A tyrosine on a β-strand, followed in the chain by two acidic residues, marks the site considered here on a short chain dehydrogenase from Gammaproteobacteria. The binder is a nanobody, numbered sequentially rather than by an antibody convention. All structures and effects come from computation, not from experiment.

Target sequence: MIDESTGMTPGVRYEIENRERVEPFAGFFLDGKYYLTPELQTAIGWLEGNRFIYDELDPEGEPVFQDRVAGTIKDLKLTLSDGMTLDIQPIAGT

Starting nanobody: EVQLVESGGGVVQPGGSLRLSCAASGSISGILVMAWYRQAPGKQRELVALIIGGGRTDSADSVKGRFTISRVNAKDTVYLQMNSLRPEDTALYYCYMFTFEDFRGRSYWGQGTLVTVSS

Co-folded model of the target and the binder:
């Protein structure tokens, strides 16, 4: 279940607006998970409530942190830990 | 400047196997994704397989059951084991790492290693 405060609707794909910081975020949110591409079924991040969570790897591929918070989502805005905000919008034809 | 270096490409007959390796030439921090992409002549680059945080892996439907992305316990680099190779797997294979540090995303690409599947 998606936290209502995020502004996201179940079954709808959402993208982060393409800005300098978000080129690698060219994926999409769907049902509380974040995916790099439609062809892959494994999420690279997820929501816990309105918190956007991910794990990191070191250069050898070993996990470095558990559940690193990228930011929070409220009303289709992702607020990063440094305070910067990015807009989230639905992808047409989802 | 950090560079990713692939190895293990070559020429192999259909049904054969190859194992690709990727190593970073320097220090990279904040890695979110390690992956392999491929690009055949005249086609767009496509994601083949990835490892994300927590060690979870995934692969494209076209290679599921044939290709396995992995790393070894000795903290070696990431590997792509390719089995049951087909002519359509012929492509330039790229190692890829994506970092997300202080909310600055950065992509690192290798130069590619050529895999040719033909008799």
């Amino acid at each position: 279940m998606i936290d209502e405060s995020t502004g996201m609707t179940p079954g709808v794909r959402y993208e982060i607006e393409n800005r300098e910081r978000v080129e690698p975020f060219a994926g999409f949110f769907l049902d509380g998970k974040y995916y790099l591409t439609p062809e892959l079924q494994t999420a690279i991040g997820w929501l816990e409530g309105n918190r956007f969570i991910y794990d990191e790897l070191d250069p050898e591929g070993e996990p470095v942190f558990q559940d690193r918070v990228a930011g929070t989502i409220k009303d289709l805005k992702l607020t990063l830990s440094d305070g910067m905000t990015l807009d989230i919008q639905p992808i047409a034809g989802t | 400047e950090v560079q990713l270096v692939e190895s293990g490409g070559g020429v192999v007959q259909p049904g054969g196997s190859l194992r690709l390796s990727c190593a970073a030439s320097g220090s990279i921090s904040g890695i979110l994704v390690m992956a392999w992409y491929r690009q055949a002549p005249g086609k767009q680059r496509e994601l083949v397989a990835l490892i994300i945080g927590g060690g979870r892996t995934d692969s494209a439907d076209s290679v599921k059951g044939r290709f396995t992305i992995s790393r070894v316990n000795a903290k070696d680099t990431v590997y792509l084991q390719m089995n049951s190779l087909r002519p359509e797997d012929t492509a330039l294979y790229y190692c890829y790492m994506f970092t997300f540090e202080d909310f600055r995303g950065r992509s690192y690409w290798g130069q590619g290693t050529l895999v040719t599947v033909s008799s």

Each round is compared with the parent sequence, the best design up to that point. At the outset, the nanobody cannot be placed on the target with confidence.

Round 1 makes the swap R104Y in CDR3, which is predicted to leave binding about the same. Neither version has a reliable placement, so there are no contacts to compare, and Arg104 stays.

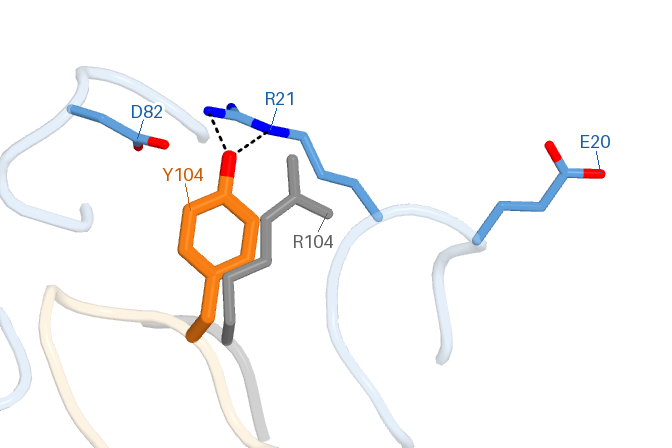
R104Y near target Glu20, Arg21 and Asp82, with the old side chain gray, the new one orange and target residues blue. In every panel, a dashed line is a polar contact in that particular model; the text follows the consensus of the predictions, so the two can differ.

In round 2, D58E in CDR2 is predicted to improve binding. The nanobody now has a defined position, with Glu58 resting against target Leu40 and Gln41 and hydrogen bonding to the backbone of Gln41 and Thr42 and to the Thr42 side chain. The extra methylene may help the carboxylate settle against this loop. Glu58 enters the parent sequence.

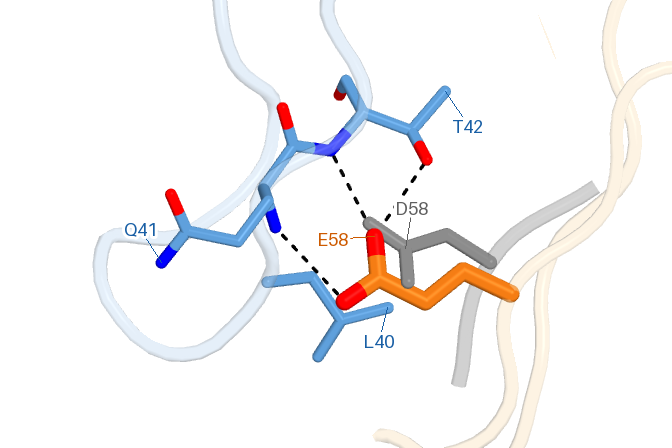
D58E with target Leu40, Gln41 and Thr42.

Round 3, L32I+F103Y+G105E, is predicted to stabilize the complex. In CDR1, Leu32 meets only target Tyr54, whereas Ile32 also reaches Ile44, Asp55 and Glu56. In CDR3, Tyr103 keeps the phenylalanine's contact with target Asp82, adds Ser81 and makes a backbone hydrogen bond to Arg21. Gly105 only grazes target Phe25, but Glu105 lies against Phe25, Tyr34 and Tyr54, hydrogen bonding to both tyrosines and the Ala26 backbone.

The nanobody also shifts: its Arg56 gains a salt bridge to target Asp55, its Arg71 reaches Leu57 and Asp58, and its Leu50 leaves Thr42. Tyrosine hydroxyls are good partners for a carboxylate, but this round cannot divide the credit. All three swaps are kept.

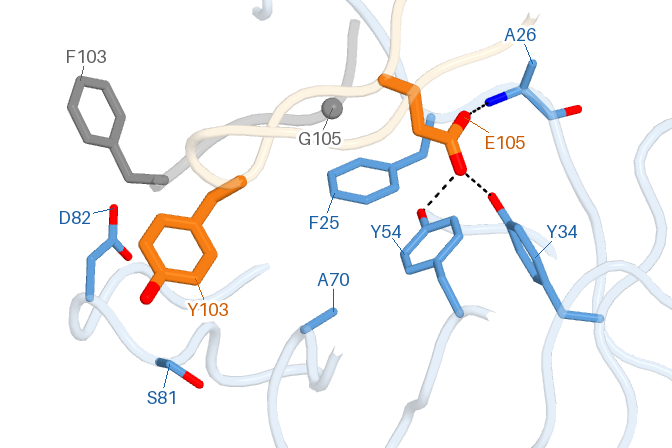
F103Y and G105E with target Phe25, Ala26, Tyr34, Tyr54, Ala70, Ser81 and Asp82.

R106L, in round 4, has no clear effect on predicted binding. Leucine gives up this CDR3 arginine's salt bridge to target Glu23 but still leans on that residue, suggesting that the charge pair adds little. The parent sequence is unchanged.

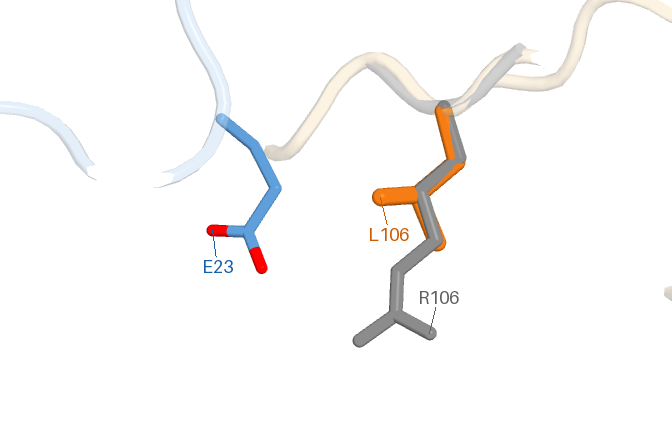
R106L with target Glu23.

Round 5 tries R106K, which is predicted to impair binding. Lysine preserves the charge yet holds no lasting contact with the target. Given the leucine result, touching target Glu23 seems to matter more than complementing its charge, and Arg106 remains.

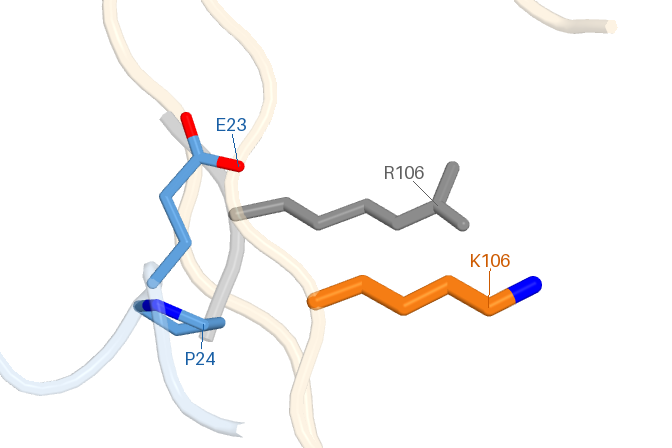
R106K with target Glu23 and Pro24.

In round 6, the CDR2 swap I51F is predicted to destabilize the complex. Ile51 just brushes target Leu57, while phenylalanine makes fuller contact with it. The interface contacts do not explain the loss, and the swap is dropped.

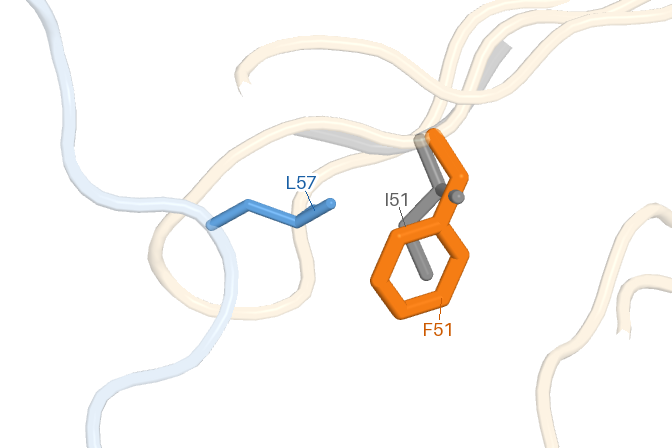
I51F with target Leu57.

Round 7 combines L50Y+T57L+Y96V and is predicted to impair binding severely. In the parent sequence, Leu50 of CDR2 touches target Leu40, Tyr96 of CDR3 touches Leu36, and Thr57 has no steady partner. The variant cannot be placed reliably. Disturbing two hydrophobic contacts at once is a plausible cause, though no single swap can be blamed.

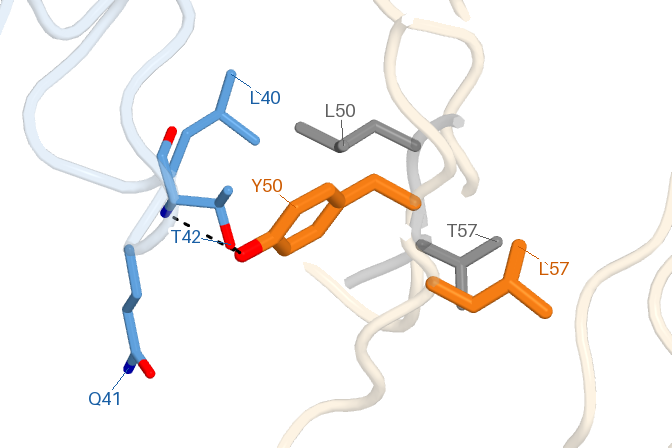
L50Y and T57L with target Leu40, Gln41 and Thr42.

With I52T in CDR2, round 8 is predicted to improve binding. Isoleucine rests on target Thr42, whereas threonine hydrogen bonds to Glu56, and nanobody Leu50 regains Thr42. Nanobody Arg71 loses its contacts with target Leu57 and Asp58, and Tyr103 its bond to Arg21. A small hydroxyl-bearing side chain appears to suit this acidic stretch, and Thr52 is carried forward.

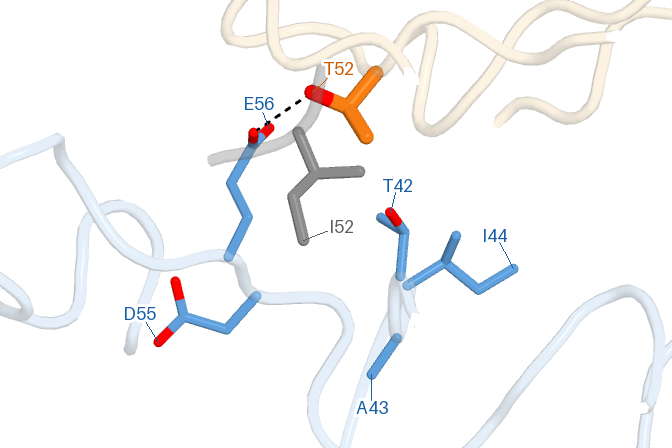
I52T with target Thr42, Ala43, Ile44, Asp55 and Glu56.

Round 9, E58M+F98W+Y103Q, is predicted to destabilize the complex greatly, leaving no dependable model of it. Methionine cannot reproduce the hydrogen bonds of Glu58. Tryptophan adds bulk where Phe98 of CDR3 meets target Pro24, Ile44 and Tyr54, and glutamine removes the ring lying against Ser81. Any of these could contribute, and none is kept.

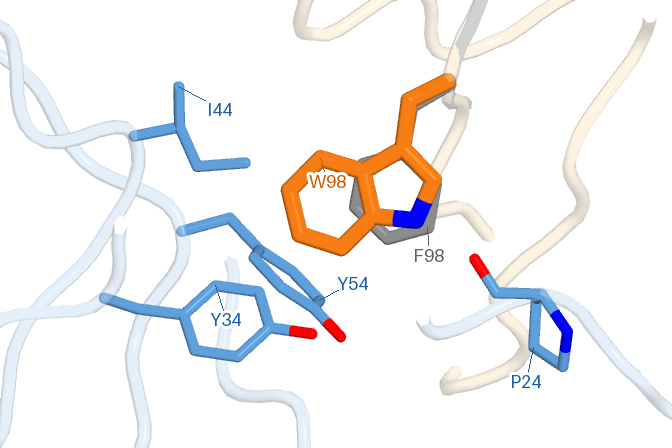
F98W laid onto the parent sequence's pose, with target Pro24, Tyr34, Ile44 and Tyr54.

Round 10 tests L50Y alone, and it is predicted to impair binding. Tyrosine keeps the leucine's contacts with target Leu40 and Thr42 and adds a hydrogen bond to Thr42, while nanobody Arg106 gains contact with Glu23. These gains do not account for the result; the ring may simply fit less comfortably. Leu50 stays.

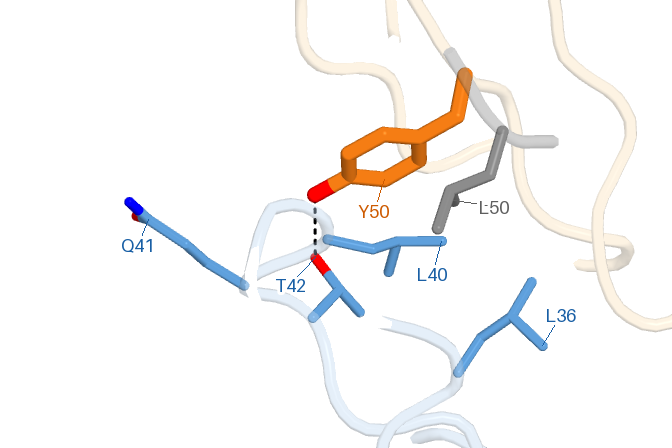
L50Y with target Leu36, Leu40, Gln41 and Thr42.

In round 11, I32L+F98Y+Y103K is predicted to impair binding sharply, and the placement becomes uncertain. The swaps reshape the side chain touching target Ile44, Tyr54 and Arg68, add a hydroxyl in the largely nonpolar surroundings of nanobody Phe98, and replace the ring beside target Ser81 with a flexible cation. Their separate effects are unresolved, and the parent sequence stands.

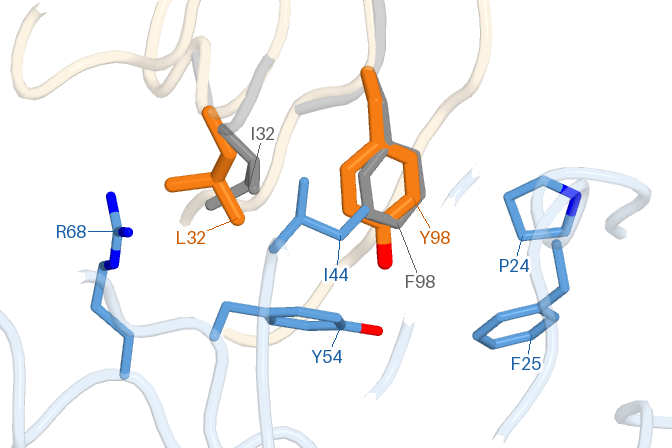
F98Y and I32L laid onto the parent sequence's pose, with target Pro24, Phe25, Ile44, Tyr54 and Arg68.

I32L by itself, in round 12, is predicted to destabilize the complex. Leucine retains target Tyr54 but loses Ile44 and Arg68. Because the two side chains are isomers, shape is the likely reason, with the β-branched isoleucine fitting better. Ile32 is retained.

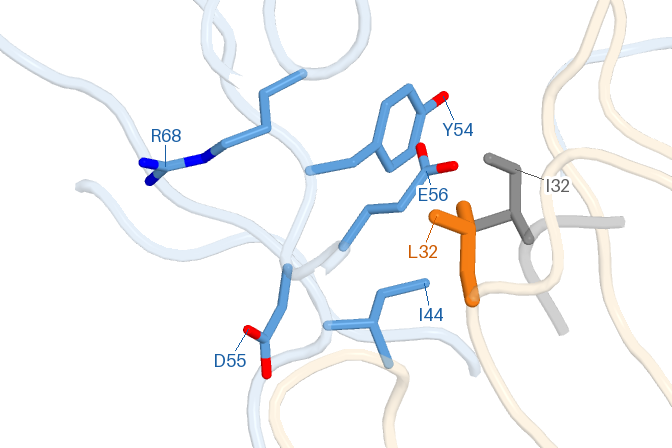
I32L with target Ile44, Tyr54, Asp55, Glu56 and Arg68.

Round 13 introduces I31A+G54D+E58D, which is predicted to impair binding greatly. Ala31 loses the isoleucine's faint contact with target Arg68. Nanobody Asp54 presses against target Glu56, replacing the glycine's backbone hydrogen bond to it. Nanobody Asp58 still hydrogen bonds to Gln41 and Thr42, so the shorter acid can reach that loop. The binder shifts, however, pulling Tyr96 off target Leu36 and Tyr103 off Ser81, and the set is discarded.

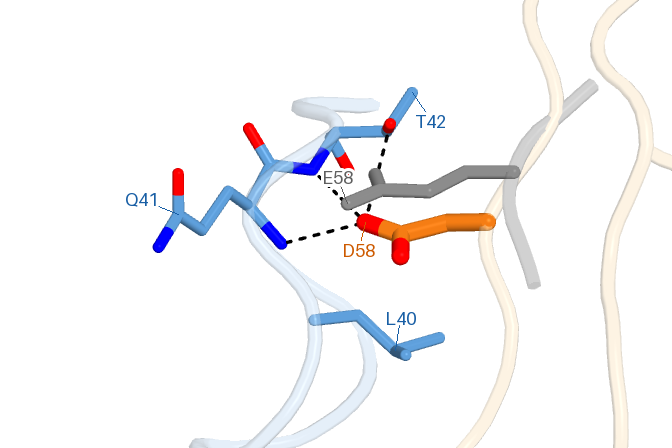
E58D with target Leu40, Gln41 and Thr42.

Round 14 isolates G54D in CDR2, and this is predicted to destabilize the complex. The backbone bond to target Glu56 disappears, leaving only a glancing contact with Leu57. Aspartate may be repelled by the nearby acids or may restrict a turn that needs glycine. The loss is smaller than in round 13, suggesting that the other swaps contributed there. Gly54 stays.

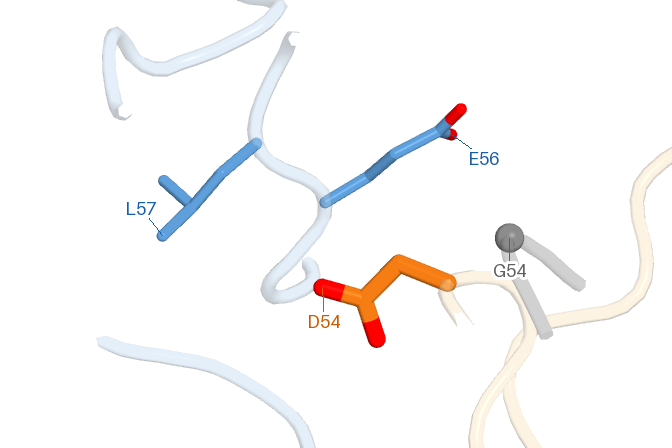
G54D with target Glu56 and Leu57.

In round 15, I32Y is predicted to impair binding markedly. Tyrosine gives up target Ile44, Tyr54 and Arg68 and scarcely reaches Glu56. The nanobody moves, so that Val33 leaves target Ile44 and Leu50 leaves Thr42, although Tyr103 gains Ala70 and Arg106 gains Glu23. The ring is probably too large for the space isoleucine fills, and it is not adopted.

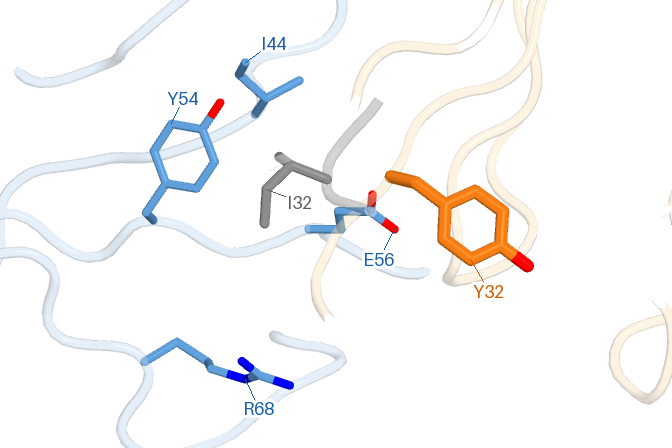
I32Y with target Ile44, Tyr54, Glu56 and Arg68.

Round 16 makes F98L, which is predicted to stabilize the complex. Leucine trades the ring's contacts with target Pro24, Ile44 and Tyr54 for Ala26. Meanwhile, nanobody Leu50 gains target Leu36, Thr52 gains Ile44, and Gly54 forms a backbone-to-backbone hydrogen bond with Asp55. Less bulk at position 98 may let CDR2 seat more closely. Leu98 joins the parent sequence.

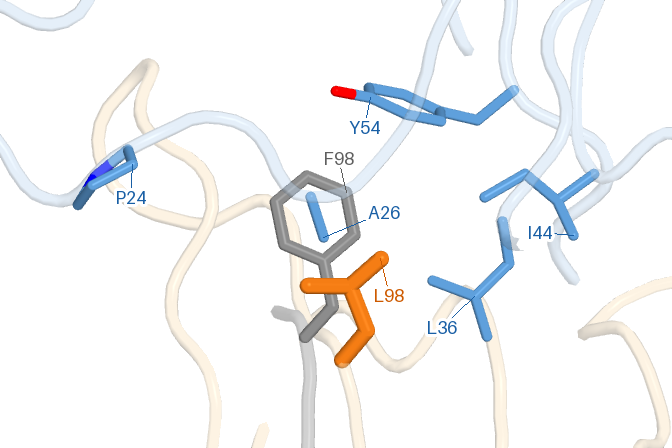
F98L with target Pro24, Ala26, Leu36, Ile44 and Tyr54.

T52K+Y103E+E105K, in round 17, is predicted to destabilize the complex severely, and no reliable placement survives. Lys52 removes the hydroxyl now bonded to target Asp55, Glu103 brings an acid to the position beside Asp82, and Lys105 cannot accept the hydrogen bonds offered by Tyr34, Tyr54 and the Ala26 backbone. Each is a plausible liability, and all are set aside.

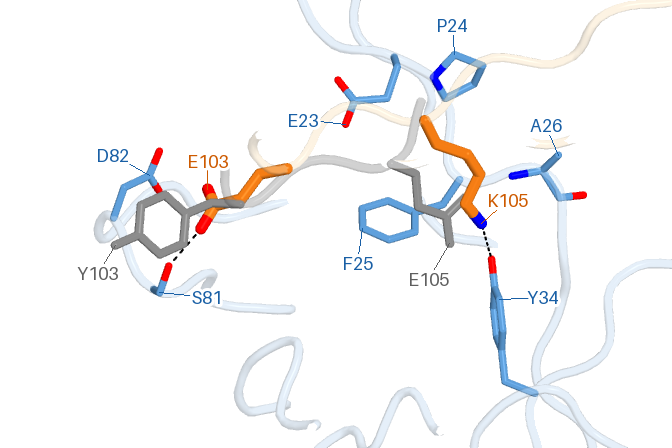
E105K and Y103E with target Glu23, Pro24, Phe25, Ala26, Tyr34, Ser81 and Asp82.

In round 18, the CDR3 swap F100G is predicted to impair binding. The phenylalanine lies against target Phe25, Tyr54 and Ala70, whereas glycine only skims Tyr54. The ring presumably covers a hydrophobic patch that glycine leaves open, and Phe100 stays.

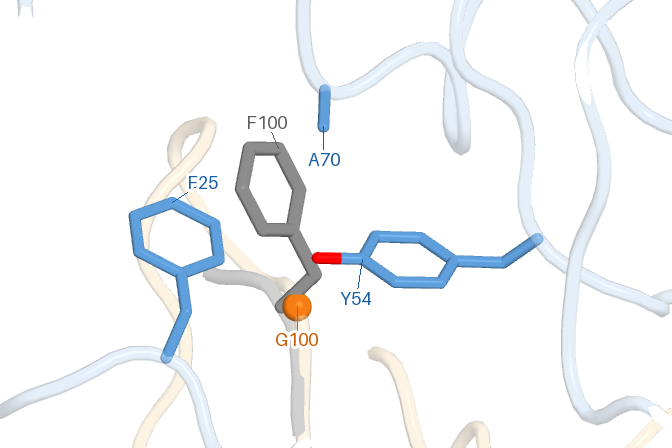
F100G with target Phe25, Tyr54 and Ala70.

The best design carries L32I+I52T+D58E+F98L+F103Y+G105E. It has a confidently modelled interface and is predicted to bind far better than the starting nanobody.

Final sequence: EVQLVESGGGVVQPGGSLRLSCAASGSISGIIVMAWYRQAPGKQRELVALITGGGRTESADSVKGRFTISRVNAKDTVYLQMNSLRPEDTALYYCYMLTFEDYRERSYWGQGTLVTVSS

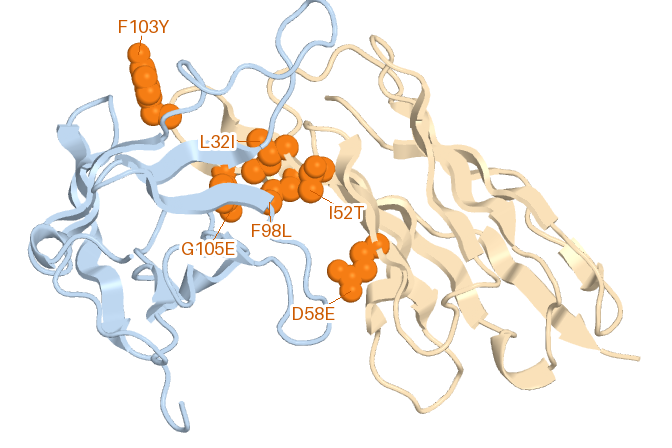
The final complex, with the target pale blue, the nanobody pale orange and side chains that differ from the start as orange spheres.

For this target, the predictions favor hydrophobic side chains of the right shape, flanked by well-placed hydrogen bonds. Around target Tyr54, they favor a β-branched Ile32 and an aromatic Phe100, with a modest Leu98 against Ala26. Leu50 and Tyr96, helped by framework Leu47, cover the target loop holding Leu36 and Leu40.

The favored polar anchors are Glu58 at target Gln41 and Thr42, and Glu105 at the two tyrosines, though the latter is never tested alone. Target Asp55 is met by a small polar Thr52, the backbones of Gly53 and Gly54, and a salt bridge from Arg56. At the edge, Tyr103 lies against target Ser81 and Asp82, Arg104 pairs with Asp82, and position 106 accepts arginine or leucine beside Glu23.

The predictions disfavor aromatic rings at nanobody positions 32, 50 and 51, leucine at 32, aspartate at 54, glycine at 100 and lysine at 106, and they prefer leucine to phenylalanine at 98. A larger side chain or an extra contact is favored only where it fits the rest of the interface.